Designing an antibody against a Roseomonas plasmid stabilization protein

Our target is a plasmid stabilization system protein from Roseomonas, or possibly one domain of it. The site is largely helical, with a neighbouring loop, and mixes hydrophobic and charged side chains.

Here is the target: MRRELFVPRAALELEQAAVRLAADRPQAAEAFLAAALTAARRLATNPGLGSSRAYVPQRYHFWPLVRFNYLLVYDATREPIQILRVVHTARDLPRLLSDLKS

And here is our starting antibody Fv: VH: EVQLQESGPSLVKPSQTLSLTCSVTGDSVARLFWSWIRKFPGNKLEYMGYIFPNGTTFYHPSLKSRISITRDTSKNQHYLQLSSVTTEDTATYYCANFGGVYWGEGTLVTVSA VL: DIVLTQSPATLSVTPGDSVSLSCRASQSVDDGLHWYQQKSHESPRLLIKYASTLLSGIPSRFSGSGSGTDFTLSINSVETEDFGMYFCQQISADHVTFGGGTKLEIK

Predicted complex (target, then binder):
Amino acid sequence: MRRELFVPRAALELEQAAVRLAADRPQAAEAFLAAALTAARRLATNPGLGSSRAYVPQRYHFWPLVRFNYLLVYDATREPIQILRVVHTARDLPRLLSDLKS
Amino acid sequence: EVQLQESGPSLVKPSQTLSLTCSVTGDSVARLFWSWIRKFPGNKLEYMGYIFPNGTTFYHPSLKSRISITRDTSKNQHYLQLSSVTTEDTATYYCANFGGVYWGEGTLVTVSA
Amino acid sequence: DIVLTQSPATLSVTPGDSVSLSCRASQSVDDGLHWYQQKSHESPRLLIKYASTLLSGIPSRFSGSGSGTDFTLSINSVETEDFGMYFCQQISADHVTFGGGTKLEIK
Repeated sequence: MRRELFVPRAALELEQAAVRLAADRPQAAEAFLAAALTAARRLATNPGLGSSRAYVPQRYHFWPLVRFNYLLVYDATREPIQILRVVHTARDLPRLLSDLKS
Repeated sequence: EVQLQESGPSLVKPSQTLSLTCSVTGDSVARLFWSWIRKFPGNKLEYMGYIFPNGTTFYHPSLKSRISITRDTSKNQHYLQLSSVTTEDTATYYCANFGGVYWGEGTLVTVSA
Repeated sequence: DIVLTQSPATLSVTPGDSVSLSCRASQSVDDGLHWYQQKSHESPRLLIKYASTLLSGIPSRFSGSGSGTDFTLSINSVETEDFGMYFCQQISADHVTFGGGTKLEIK
């Protein structure tokens, strides 16, 4: 597989999340990156695994990285899928993802 | 504190391959995404590309046929190769993390016959 | 590619003046626009991320605003240390590009 599943915005958010986690627990950043990359590969194989939310079109799916309180937001209709965002679960997601509403 | 330093030749002949090394030091190394940026004469910046933790890369479309970014995590280094250079590739080359918080000092590479 | 157009190309001011630098994107980048400063003989320095979030250690006289296609970097009461180049950068779903820069110089 040659194509990166994370779009540049999501790659930036992934790096920022890893830096934040490393400030708290250095080993957590490595575990987080591994979990995110593993999840992306799994979702690429089975795009329907994630859940949908009412505040964005149904083609956008959500996959929780539960140990870390982050969500992957991806376009489930692309082949391969695209991971569009990596966001903390505590944030105001409808506002944060408003650019996806249509 | 994370520190980045570029190294490599300052003069490269047309048609050759430009090869640069970025050496990373500091107490929180190895968890950042590594990128290369260049600044042309005339103060124009170009984002060249970055390398992801799993080894996949993103490259500027205009460079895609000529660029390679690689890494050696055991040496805490990452590398830029740009093939088939011309005088238009004369620039100051910087390594940085993708988020743009940490930058190397930059190294001027002149492409001249 | 998403083109970022910065204006003016050069802005000549006296210390103490307040200024605004413009960055316009050829298509919407939402809030995915960032501002860098680069002084002579230095590496770029990230000032503002996501249009308006000031990085730690950056003086509060710097601020950013805008979303979509029109963005502004403002400097209240320019200091002598502020002269240099200012670049906008966008990181969107498909592209990473820089603007052409604005040179802030002493009048």

Heavy and light chain residues carry the prefixes H: and L:, target residues carry none, and numbering runs sequentially along each chain. All structures and outcomes come from a prediction model, and real binding may differ. We compare each mutant with the working design, the best so far.

We begin with T to R at position H:56, D to Q at L:31 and Y to Q at L:50. H:T56 hydrogen bonds to E4, L:D31 forms a salt bridge with R9, and L:Y50 lies against R9, L12 and Q16, hydrogen bonding to Q16. It would seem that these mutations leave predicted affinity where it was. Both glutamines make little contact, but H:R56 reaches L5 and H:V29 picks up A18, V19 and A29, perhaps offsetting the losses. The working design stays.

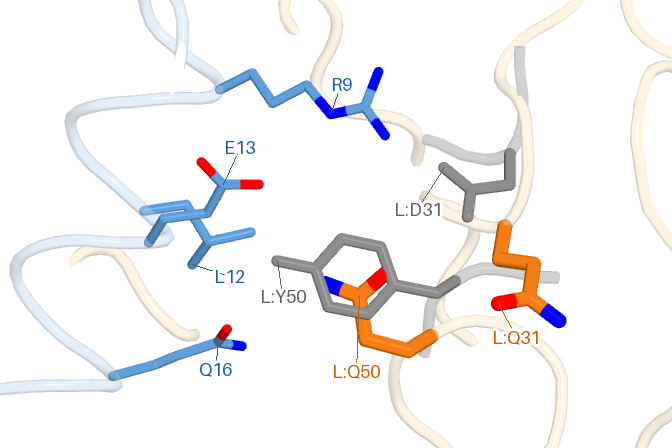
Y to Q at L:50 and D to Q at L:31 near R9, L12, E13 and Q16, with old side chains gray, new ones orange and target residues blue. Throughout, dashed lines are the polar contacts of just the one model drawn; the description keeps to bonds found in a majority of the models.

Now take F to N at H:52, A to D at L:93 and D to N at L:94. H:F52 rests on E4, F6, A11 and L37, L:A93 meets V7, and L:D94 grazes P8. In silico, this set should lower affinity. The light chain contacts persist, while H:N52 has only a hydrogen bond to E4. Uncovering a hydrophobic patch is the likely cost, though the mutations come together.

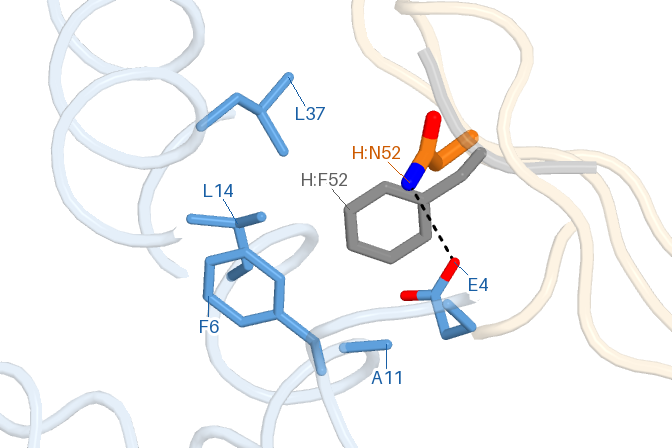
F to N at H:52, with E4, F6, A11, L14 and L37.

Next come F to Q at H:33, G to V at L:32 and S to G at L:92. H:F33 sits against A11, L14, E15 and L33, with a backbone hydrogen bond to E15. L:G32 brushes R9, and L:S92 bonds to it backbone to backbone. We note that predicted binding goes down. H:Q33 holds E15 and bonds to the A11 backbone but abandons both leucines. L:V32 gains contact with R9, while L:G92 loses its hydrogen bond. Either loss could matter.

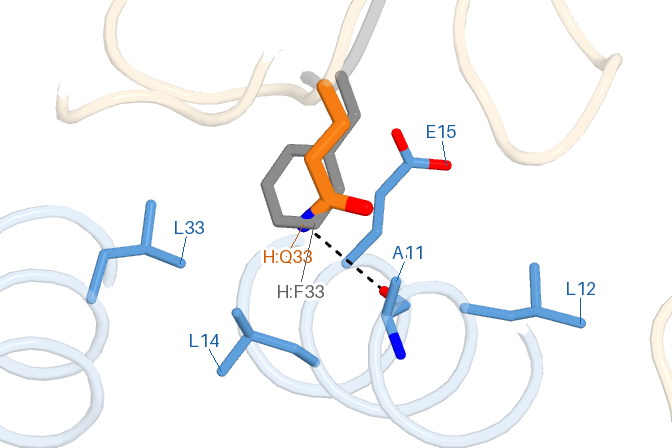
F to Q at H:33, with A11, L12, L14, E15 and L33.

Consider F to R at H:33, Y to L at L:50 and I to Y at L:91. We have met the first two residues, and L:I91 covers P8 and L12. Swapping these in is expected to leave a far weaker binder. The model cannot place this mutant reliably, so we have no contacts to read. A charge among leucines, or crowding at L:91, might be responsible.

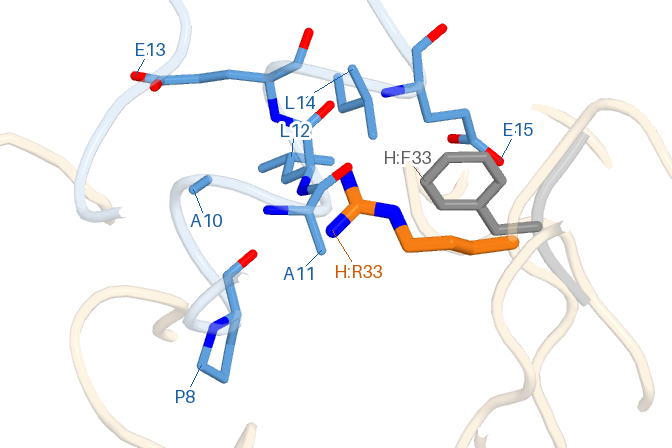
F to R at H:33, laid onto the earlier design's pose, with A11, L12, L14 and E15.

Now we try A to D at L:93 alone, where the alanine touches V7. The computed verdict on binding is an improvement. The aspartate only skims V7 and P8 here, so the contacts do not explain the gain. This becomes the working design.

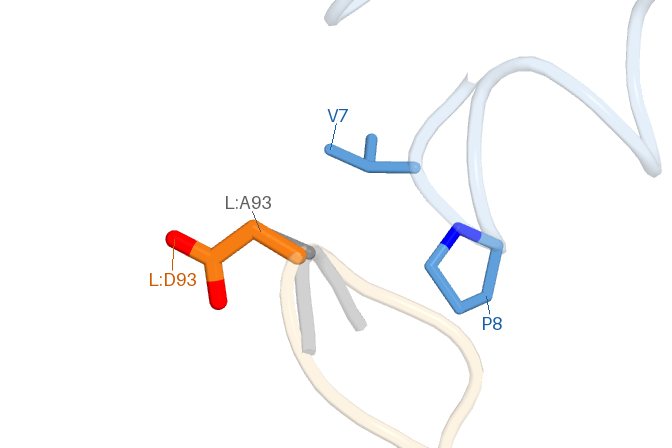
A to D at L:93, with V7 and P8.

On that design we make L to Y at H:32, F to L at H:98 and I to V at L:91. H:L32 contacts E15. H:F98 lies over P8, A11 and L12, its backbone bonding to E15, and L:I91 shares P8 and L12. It would seem that this combination leaves predicted affinity higher. H:Y32 extends to V19, H:L98 gives up only P8, and L:V91 keeps its partners. Longer reach and trimmer hydrophobic side chains may fit the helix better, but we cannot apportion credit. All three mutations carry forward.

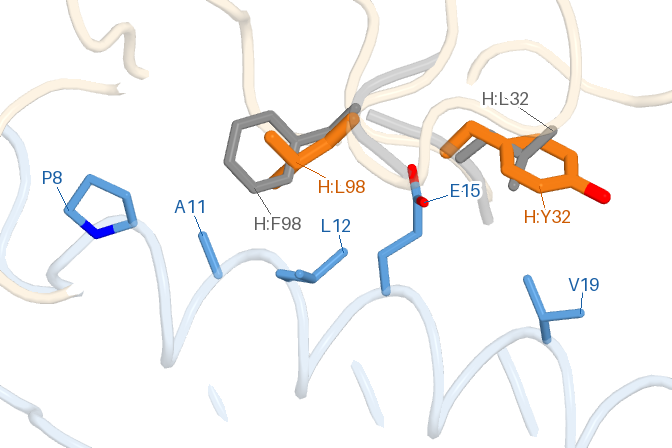
F to L at H:98 and L to Y at H:32, with P8, A11, L12, E15 and V19.

Next is T to S at H:56, where the threonine now scarcely reaches E4. In silico, this should not alter affinity. Serine contacts R2 instead, suggesting an undemanding position at the rim. We keep threonine.

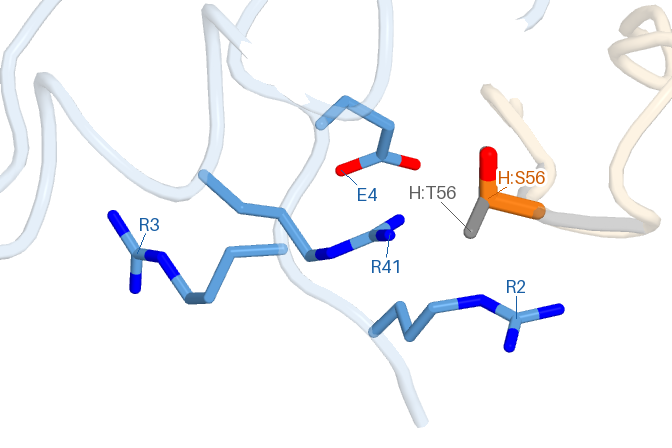
T to S at H:56, with R2, R3, E4 and R41.

What about D to I at L:93? In the working design, the aspartate rests against V7. We note that modelled binding drops sharply. Isoleucine finds no stable partner, H:F52 loses E4, H:F58 trades P8 for L5, and the backbone bond to R9 passes from L:S92 to L:V91. A bulky hydrophobe here may shift how the loop sits, even with a valine nearby.

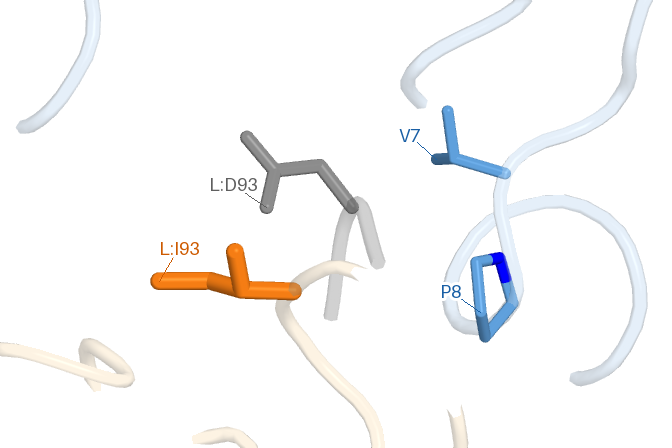
D to I at L:93, with V7 and P8.

Now take D to N at L:31, G to H at L:32 and V to K at L:91. These residues respectively pair with R9, brush R9, and cover P8 and L12. Swapping in this set is predicted to give a weaker binder. The salt bridge disappears, L:H32 leans on R9, and L:K91 still meets P8 and L12, while heavy chain contacts rearrange. Our opening mutant lost that bridge without a net cost, so I suspect the lysine on a hydrophobic surface, or the added bulk at L:32.

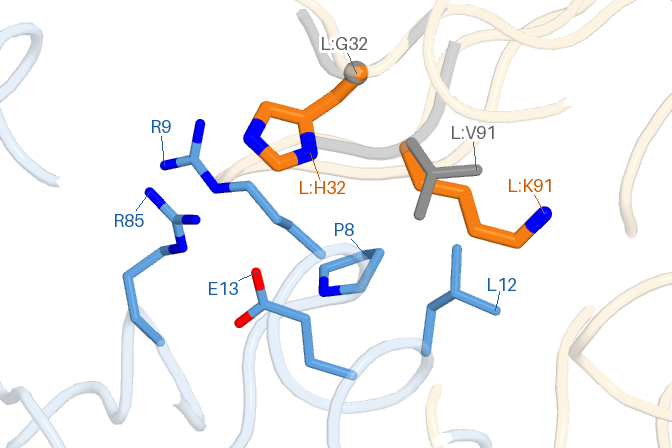
V to K at L:91 and G to H at L:32, with P8, R9, L12, E13 and R85.

Then come A to G at H:30, R to K at H:31 and D to L at L:93. H:A30 grazes E30 and L33, H:R31 lies on A22 and A29, and L:D93 meets V7. The computed verdict is that binding worsens. Glycine stays marginal, lysine moves to A18 and V19, and leucine merely brushes P8. The R9 backbone bond again passes to L:V91. That echo of isoleucine points toward L:93, without clearing the other mutations.

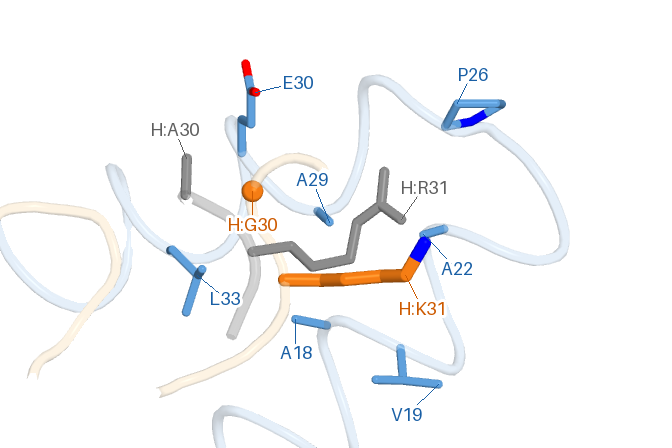
R to K at H:31 and A to G at H:30, with A18, V19, A22, A29, E30 and L33.

We turn to D to N at L:94, whose aspartate hardly touches P8. It would seem that predicted affinity stays where it was. Asparagine is equally detached, and we keep aspartate. With both of its companions now tested alone, albeit in different settings, F to N at H:52 looks the likeliest cause of that earlier decline.

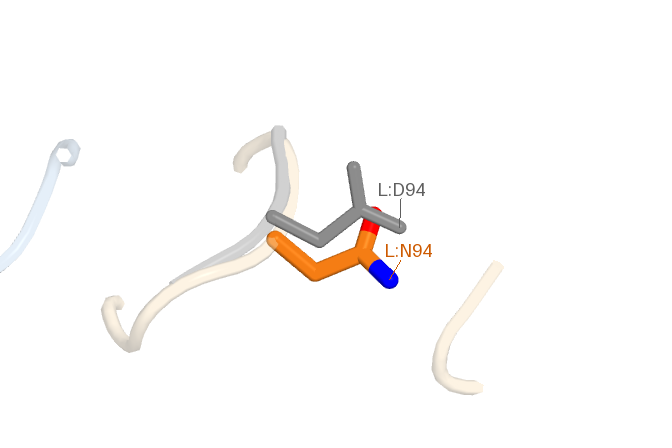
D to N at L:94, with no target residue close enough to draw.

Next is Y to H at H:32, where tyrosine spans E15 and V19. In silico, this should leave affinity about the same. Histidine gives up V19 but hydrogen bonds to E15, plausibly an even trade. Tyrosine stays.

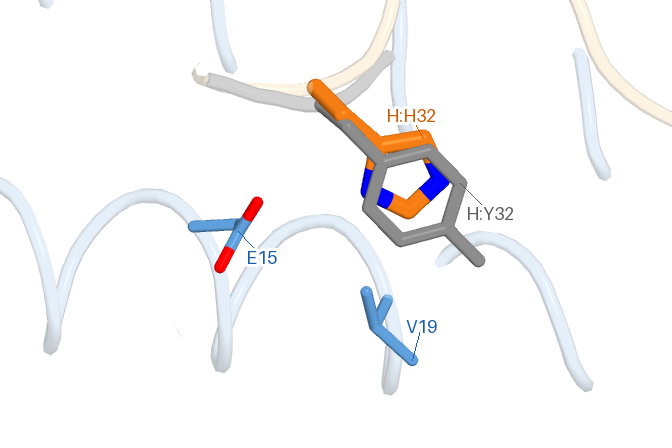
Y to H at H:32, with E15 and V19.

Consider L to K at H:98. The leucine sits on A11 and L12, and its backbone bonds to E15. We note that predicted binding falls steeply. No trustworthy pose emerges. Although E15 might seem to invite a positive charge, leucine and phenylalanine both face hydrophobic surface here, where burying lysine is probably costly.

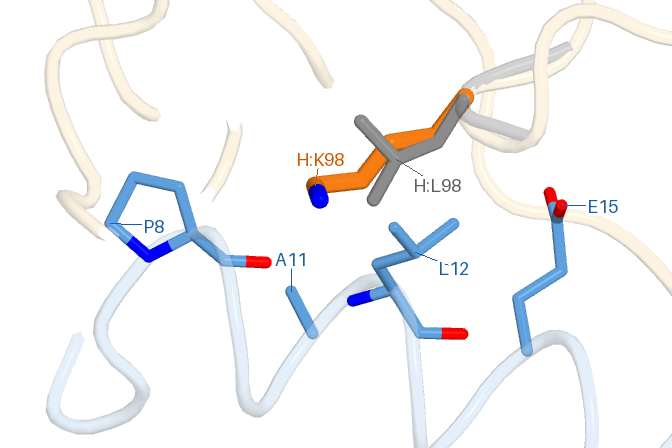
L to K at H:98, laid onto the earlier design's pose, with P8, A11, L12 and E15.

Now we try F to Y at H:58, whose ring contacts E4 and P8. Swapping in tyrosine is expected to leave an equally good binder. It loses E4 but holds P8, so the shared ring may be what counts. We retain phenylalanine.

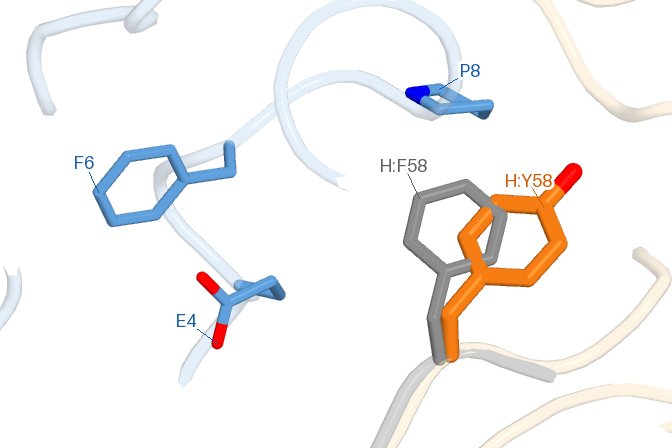
F to Y at H:58, with E4, F6 and P8.

Take V to I at L:96, where valine now just skirts P8. The computed verdict is that binding holds steady. Isoleucine makes firmer contact with P8, apparently too little to matter, and valine stays.

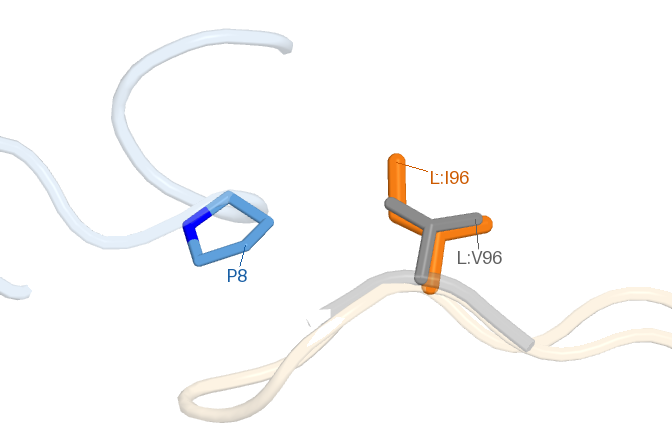
V to I at L:96, with P8.

Our best design therefore carries L to Y at H:32, F to L at H:98, I to V at L:91 and A to D at L:93. Its interface is confidently modelled, and it is predicted to bind better than the start.

Here is its sequence: VH: EVQLQESGPSLVKPSQTLSLTCSVTGDSVARYFWSWIRKFPGNKLEYMGYIFPNGTTFYHPSLKSRISITRDTSKNQHYLQLSSVTTEDTATYYCANLGGVYWGEGTLVTVSA VL: DIVLTQSPATLSVTPGDSVSLSCRASQSVDDGLHWYQQKSHESPRLLIKYASTLLSGIPSRFSGSGSGTDFTLSINSVETEDFGMYFCQQVSDDHVTFGGGTKLEIK

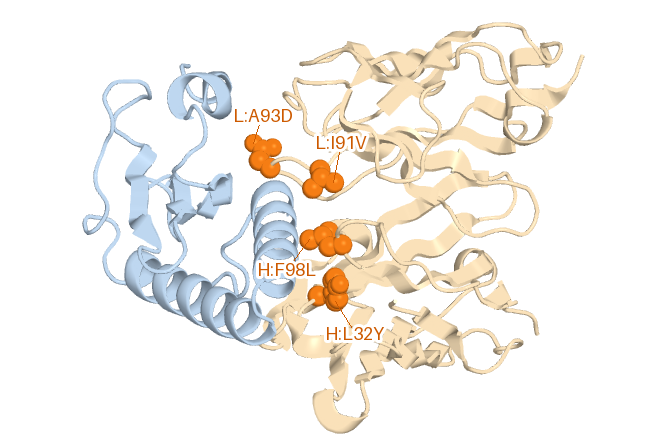
The final complex, with the target pale blue, the binder pale orange and the side chains that differ from the start as orange spheres.

So what does this target want? The predictions favor hydrophobic cover for the helix face and adjoining loop: phenylalanines at H:33 and H:52, leucine at H:98 and a compact side chain such as valine at L:91, though most of that evidence comes from combined mutations. Around them, the favored design holds E15 with hydrogen bonds from H:N97 and the backbones of H:33, H:98 and H:99, and holds R9 through L:D31 and the L:92 backbone. Aspartate is preferred at L:93, tyrosine or histidine serves at H:32, and H:56, H:58, L:94 and L:96 accept conservative changes. The predictions argue against lysine at H:98 and bulky hydrophobes at L:93, and more tentatively against polar or charged replacements at H:33, H:52 and L:91.